Let's begin on the surface that the binder covered: a helix and neighbouring strands of a bacterial DUF1064 domain-containing protein, where hydrophobic side chains lay among charged ones.

Here is the target: MKTPLRPRHKFHAKPTVNDGIRFASKKEAARYETLKLLQTAGEVLFFLRQTRFHLPGGTSWACDFLVFWADDHVSVEDVKGMRTEAFKRAKKQVEALYPIEIEEL

And here is the starting nanobody: EVQLVESGGGLVQPGGSLTLSCAASGFTFSKFLMAWYRQAPGKKRELVAYIIVNGIAVYMKSVKGRFTISRDNAKNSVYLQMNSLRAEDTAVYYCAALGPGSPSDYWGQGTLVTVSS

Computed backbone of the complex, before any changes:
């Protein structure tokens, strides 16, 4: 099968349709579109992408979405297909240091 | 276990009406934005209408004035009343619950609506 997908990174539709954002997976892109709808509907106040949490030793971990909901809760979302050992360690560290629970989507 | 089960699809003539129902279980229904999406053969799934937690409904241009979405939190159900149906409304219709929590998005299996003379 030909992989004419190389020009896809240059498609003008990506900046227009995806707000100029390239996502690592279709699942992450779909969640972004869902969060935009929820924001338009007033259920999400706003959300941030790729938000870093600082950890001991000068390291950090970035969630996919940090979401501020209209009912005053905040969620930290990670959109993943696989739980690596590195991810499990980072989740444990972040949840120990910050008053949050990482939501794996 | 979360379930969204659509029903009410079928064959109807142009200009006819159908009511779709979606019964939800396994989550706090009243906290979720409920939406109807549809997917016609060979096309991408598209949003049709949604109804927010407080009951305000929003419709896409293609269905505004013809479709009415409503919810009954006591019955954990959302409905789509479809009037003045056209051939271009032919699609599989999906119920979706969008909101907080893990998992955050729930989808039904779909119900087929065919508008044909």
């Amino acid at each position: 099968m030909k992989t004419p997908l190389r020009p896809r990174h240059k498609f003008h539709a990506k900046p227009t349709v995806n707000d100029g954002i390239r996502f690592a997976s279709k699942k992450e892109a779909a969640r972004y579109e869902t969060l935009k709808l929820l924001q338009t509907a007033g259920e999400v106040l706003f959300f941030l992408r790729q938000t870093r949490f600082h950890l001991p030793g000068g390291t950090s971990w970035a969630c996919d979405f940090l979401v501020f909901w209209a009912d005053d809760h905040v969620s930290v979302e990670d959109v993943k297909g696989m739980r690596t050992e590195a991810f499990k360690r980072a989740k444990k560290q972040v949840e120990a240091l910050y008053p949050i629970e990482i939501e794996e989507l | 276990e979360v379930q969204l089960v659509e029903s009410g699809g079928g064959l109807v003539q142009p200009g006819g009406s159908l009511t779709l129902s979606c019964a939800a279980s396994g989550f706090t229904f009243s906290k979720f934005l409920m939406a109807w999406y549809r997917q016609a053969p060979g096309k991408k799934r598209e949003l049709v209408a949604y109804i927010i937690v407080n009951g305000i409904a929003v419709y896409m241009k293609s269905v505004k004035g013809r479709f009415t979405i409503s919810r009954d939190n006591a019955k954990n159900s959302v409905y789509l009343q479809m009037n003045s149906l056209r051939a271009e409304d032919t699609a599989v219709y999906y119920c979706a619950a969008l909101g907080p929590g893990s998992p955050s998005d729930y989808w039904g299996q779909g119900t087929l609506v065919t508008v044909s003379s």

Every structure and every effect on binding was a computer prediction, never a measurement. I'll number residues sequentially along each chain, without an antibody scheme. The starting nanobody, our first working design, had no reliable placement on the target.

## Variant 1

L98F, in CDR3, scored about level with the working design. An aromatic ring replaced a branched side chain, but neither version was placed well enough to compare contacts. Leu98 stayed.

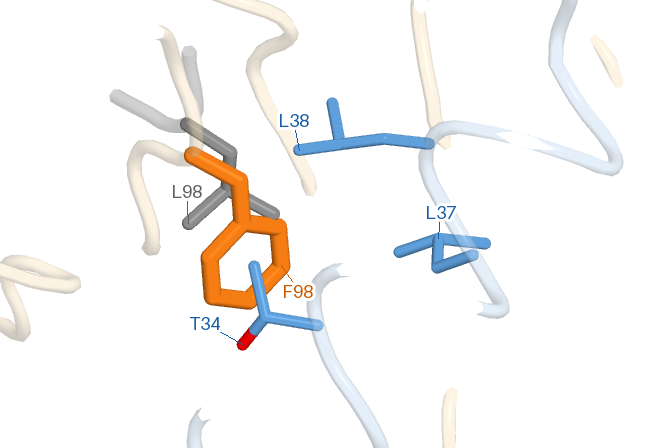
L98F beside target Thr34, Leu37 and Leu38, with the old side chain gray, the new one orange and target residues blue. Here and below, any dashes link polar atoms that lie close in one sampled model; the description keeps to bonds found in a majority of the models.

## Variant 2

Y50F+V53R+P100I scored below the working design and was dropped. CDR2 lost a hydroxyl and gained a positive charge, while CDR3 lost a proline. With the pose uncertain, no contact explained the decline.

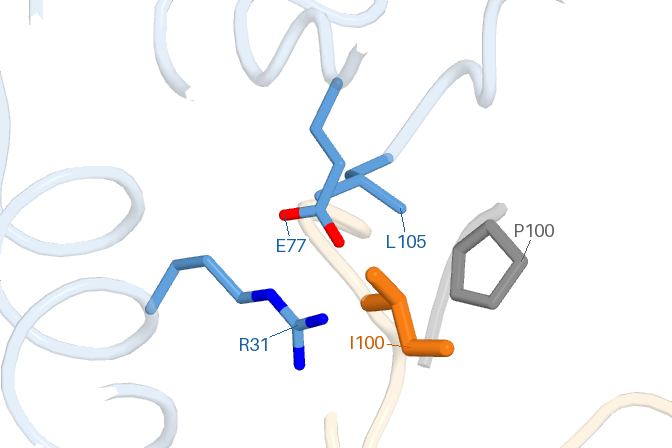
P100I with target Arg31, Glu77 and Leu105, the old binder overlaid on the new pose.

## Variant 3

Y50F+G99A+S102D also scored below the working design. It removed the same hydroxyl and added a methyl group and an acid to CDR3. The pose remained unsettled, and none of these mutations was kept.

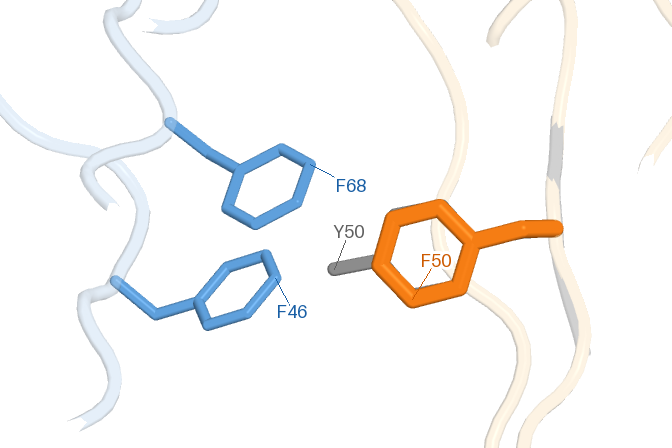
Y50F with target Phe46 and Phe68, the old binder overlaid on the new pose.

## Variant 4

With G99L alone, the nanobody scored below the working design, so Gly99 stayed. CDR3 may have needed glycine's small size or backbone freedom, though there was no dependable pose to check this against.

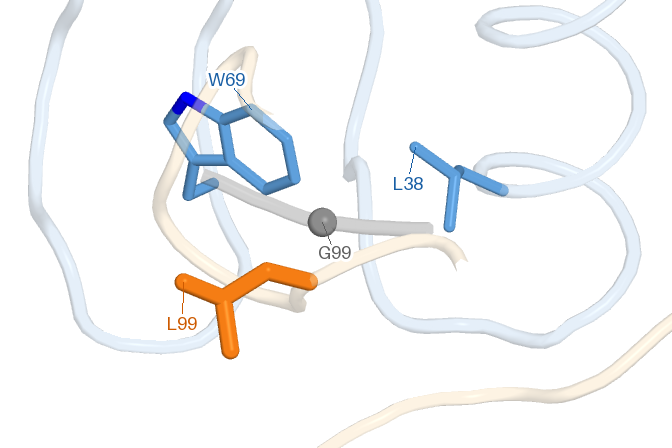
G99L beside target Leu38 and Trp69.

## Variant 5

Y50I+I52G+G101A scored much the same as the working design. Shrinking two CDR2 side chains and adding a methyl group in CDR3 left the placement unresolved, and the starting sequence carried on.

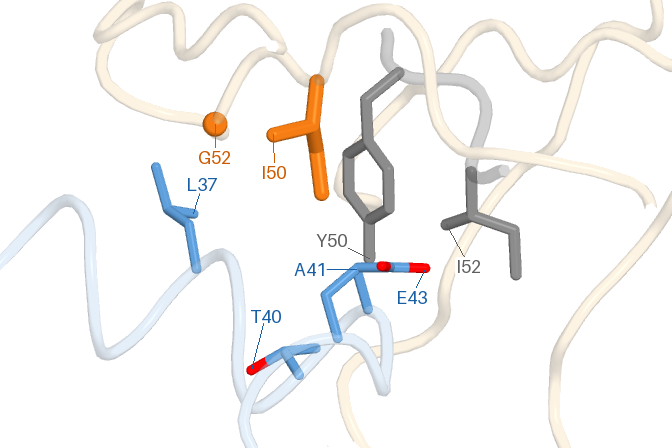
Y50I+I52G beside target Leu37, Thr40, Ala41 and Glu43.

## Variant 6

Next came G101E+S102D+S104T, which scored below the working design and was discarded. Two new acids might have been unwelcome near the target's own, but without a trustworthy pose that was only a guess.

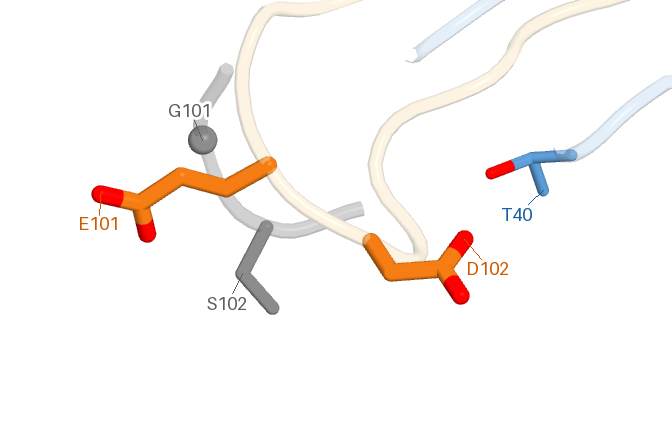
G101E+S102D with target Thr40, the old binder overlaid on the new pose.

## Variant 7

P100V scored above the working design and replaced it. The nanobody now had a credible pose, with its Val100 resting against target Glu43. Proline restricts the backbone and lacks an amide hydrogen, so valine may have let CDR3 adopt a better-fitting shape while offering a small nonpolar surface to the glutamate's carbon chain.

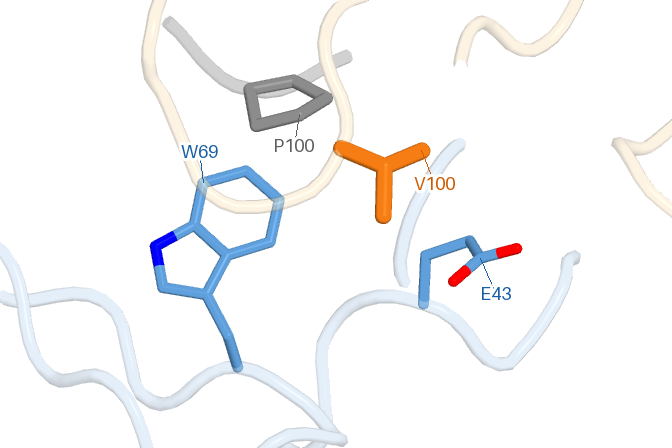
P100V with target Glu43 and Trp69, the old binder overlaid on the new pose.

## Variant 8

F29V+N54D+V100P scored far below the new working design and was rejected. Binder Phe29 and Asn54 had made no consistent target contact, whereas Val100 had met target Glu43; now the whole pose became uncertain. Given the previous variant, the returning proline was the likeliest cause, although the other mutations could have contributed.

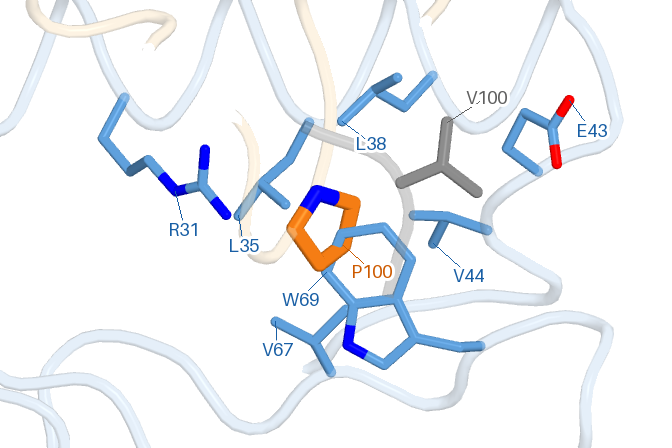
V100P overlaid on the earlier pose, with target residues including Leu38, Glu43 and Trp69.

## Variant 9

Y50N+P103L scored far below the working design too. Binder Tyr50 had lain against target Leu37 and Ala41, and binder Pro103 against target Glu77, Glu103 and Leu105. No reliable placement survived. Asparagine may have been too small and polar for the helix, or leucine may have reshaped CDR3. Neither was kept.

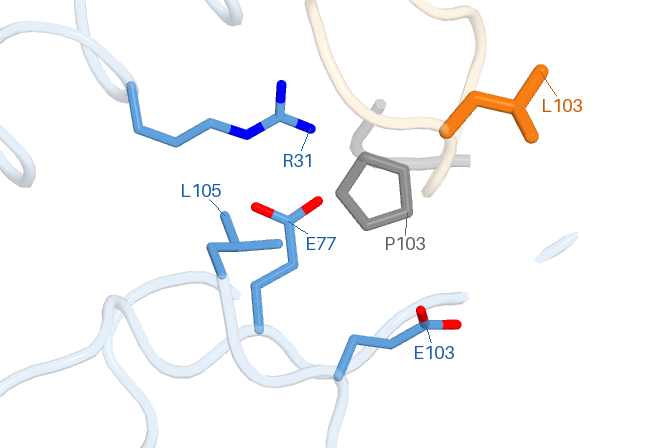
P103L overlaid on the earlier pose, with target Arg31, Glu77, Glu103 and Leu105.

## Variant 10

The combination L98Y+G101L+P103D scored far below the working design and was dropped. Binder Leu98 had nestled against target Thr34 and Leu37, while binder Gly101 had grazed target Trp69 and His73. The pose now lost definition. Added bulk could have interfered, and replacing binder Pro103 with an acid beside target Glu77 and Glu103 plausibly introduced repulsion.

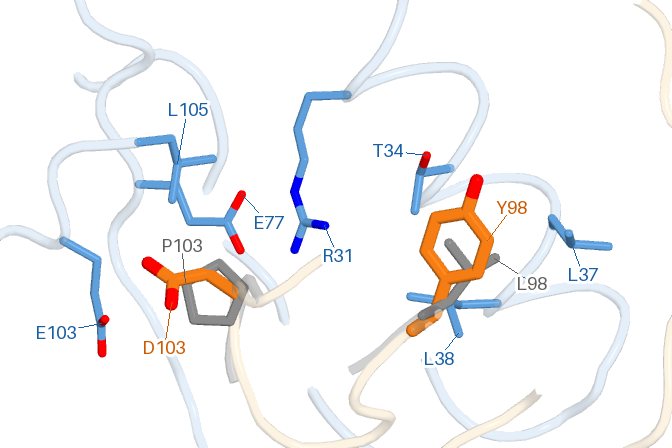
L98Y+P103D overlaid on the earlier pose, with target residues including Thr34, Leu37, Glu77 and Glu103.

## Variant 11

G99D+G101N scored far below the working design, so both glycines stayed. Binder Gly99 had brushed target Leu38 and Trp69, and Gly101 had skimmed target Trp69 and His73. That such light contacts gave way to an unresolved pose suggested that at least one glycine mattered for loop shape or clearance.

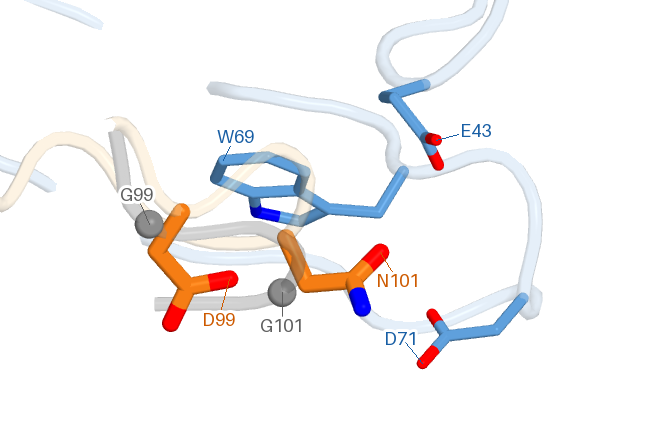
G99D+G101N overlaid on the earlier pose, with target Glu43, Trp69 and Asp71.

## Variant 12

With G99M+S102I+D105K, the nanobody scored far below the working design, which stood. Binder Gly99 and Ser102 had made only glancing contacts, but Asp105 had formed a salt bridge with target Arg31. The variant could not be placed reliably. Lysine would be expected to repel that arginine, though the two bulkier loop residues were also suspects.

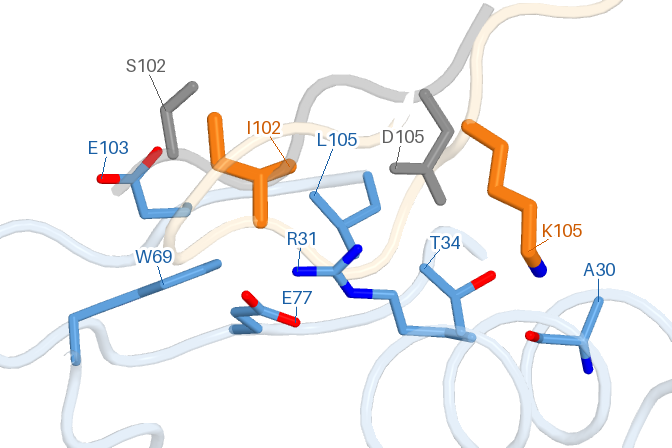
S102I+D105K overlaid on the earlier pose, with target residues including Arg31, Thr34 and Trp69.

## Variant 13

V53T+L98F scored above the working design and was carried forward. Binder Thr53, like the valine before it, only brushed target Glu43. Binder Phe98 kept leucine's contacts with target Thr34 and Leu37, while binder Asp105 gained packing and a hydrogen bond with that same threonine.

The ring may have seated CDR3 better on the helix. Remember that L98F alone had made little difference at the start: perhaps it needed Val100 first, or perhaps V53T supplied the gain.

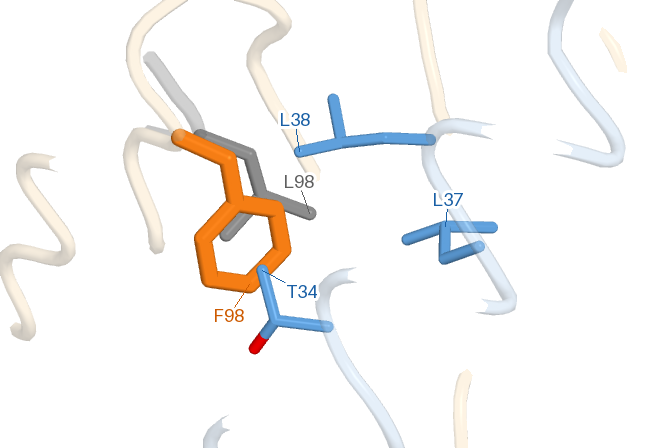
L98F beside target Thr34, Leu37 and Leu38.

## Variant 14

I52T+A57P scored above the working design and took its place. Binder residue 52 touched target Ala41 and Glu43 lightly before and after, and residue 57 had no lasting contact either way. The gains appeared elsewhere. Binder Thr53 now hydrogen-bonded to target Glu43, including through the backbone, and binder Val100 reached target Trp69. One or both mutations may have worked indirectly, by adjusting how CDR2 sat.

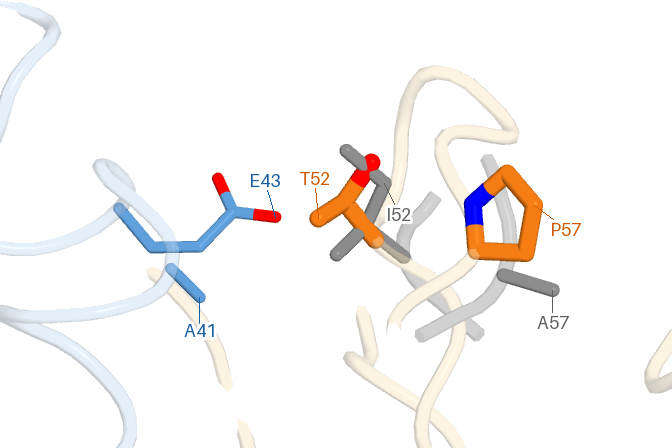
I52T+A57P with target Ala41 and Glu43.

## Variant 15

N54G+S102T scored on a par with the working design and was not adopted. Binder residue 54 still made no regular contact, and Thr102 grazed target Trp69 just as serine had, consistent with two peripheral changes.

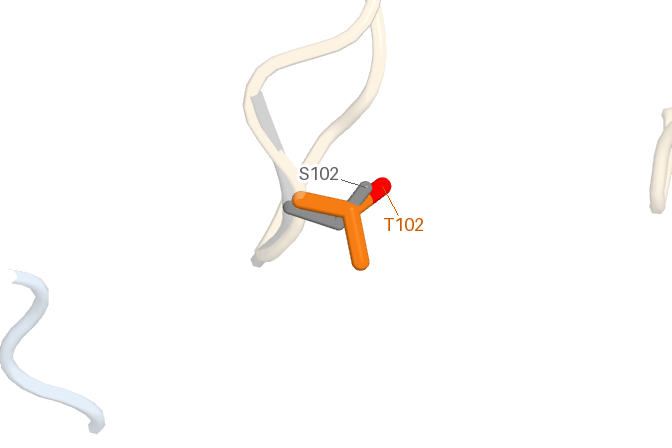
S102T, with no target residue near enough to draw.

## Variant 16

T53V+G101K+P103S scored far below the working design and was set aside. It did make new contacts: binder Lys101 formed a salt bridge with target Asp71 and leaned on His73, while binder Ser103 hydrogen-bonded to target Glu77 and Glu103. But binder Val53 lost threonine's hydrogen bonds to target Glu43, and binder Val100 slipped off target Trp69. Those losses, perhaps with an altered loop shape, apparently outweighed the additions.

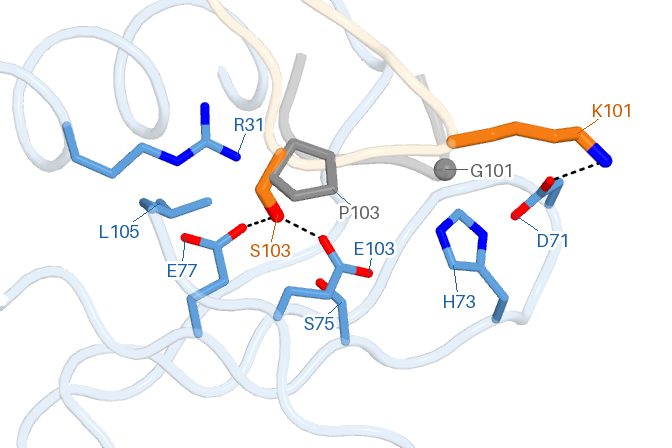
G101K+P103S with target residues including Asp71, His73, Glu77 and Glu103.

## Variant 17

K31R+I56K+S104D scored above the working design and was kept. In CDR1, Lys31 had made no persistent contact, whereas binder Arg31 formed a salt bridge with target Asp71, perhaps through its longer reach and broader charged group. Binder residues 56 and 104 lacked stable contacts before and after. The bridge was a plausible explanation, but no variant isolated it.

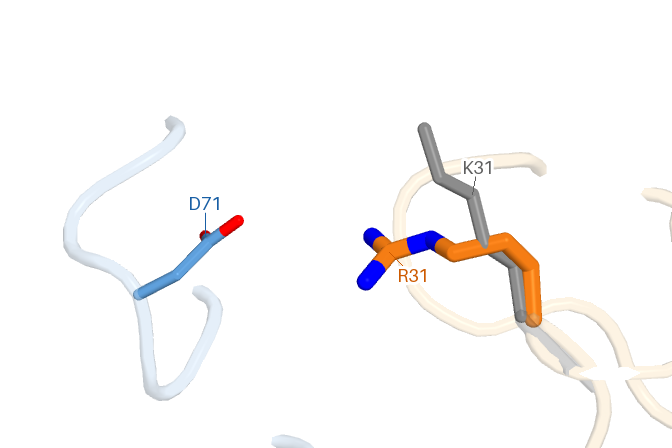
K31R beside target Asp71.

## What the predictions favored

That last variant was the best overall, scoring far above the start, with moderate confidence in its predicted interface.

Here is its sequence: EVQLVESGGGLVQPGGSLTLSCAASGFTFSRFLMAWYRQAPGKKRELVAYITTNGKPVYMKSVKGRFTISRDNAKNSVYLQMNSLRAEDTAVYYCAAFGVGSPDDYWGQGTLVTVSS

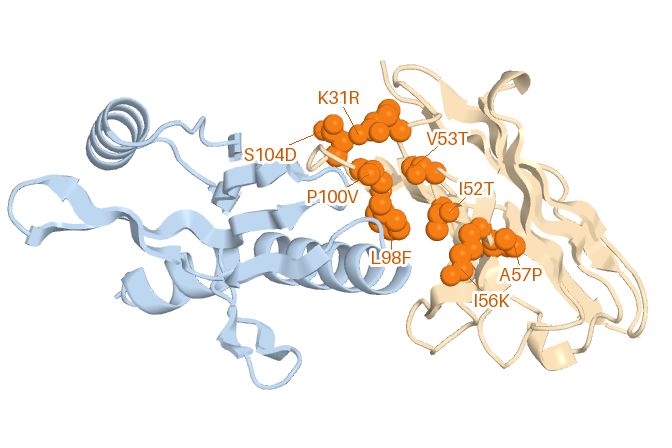
The final complex, with the target pale blue, the binder pale orange and side chains differing from the start as orange spheres.

So what did this target want? Along its helix, the predictions favored hydrophobic and aromatic cover: binder Leu33 on target Leu38, Tyr50 on target Leu37 and Ala41, and Phe98 on target Thr34 and Leu37. Compact nonpolar residues extended that cover, with binder Val100 against target Glu43 and Trp69, and binder Pro103 against target Glu103 and Leu105.

Around these, they favored matched polar partners: a hydroxyl at binder position 53 for target Glu43, arginine at binder position 31 for target Asp71, and an acid at binder position 105 for target Arg31 and Thr34.

They disfavored proline at binder position 100 and every replacement tried for Gly99. On the less direct evidence of combined mutations, they also argued against replacing binder Pro103 or reversing the charge of Asp105.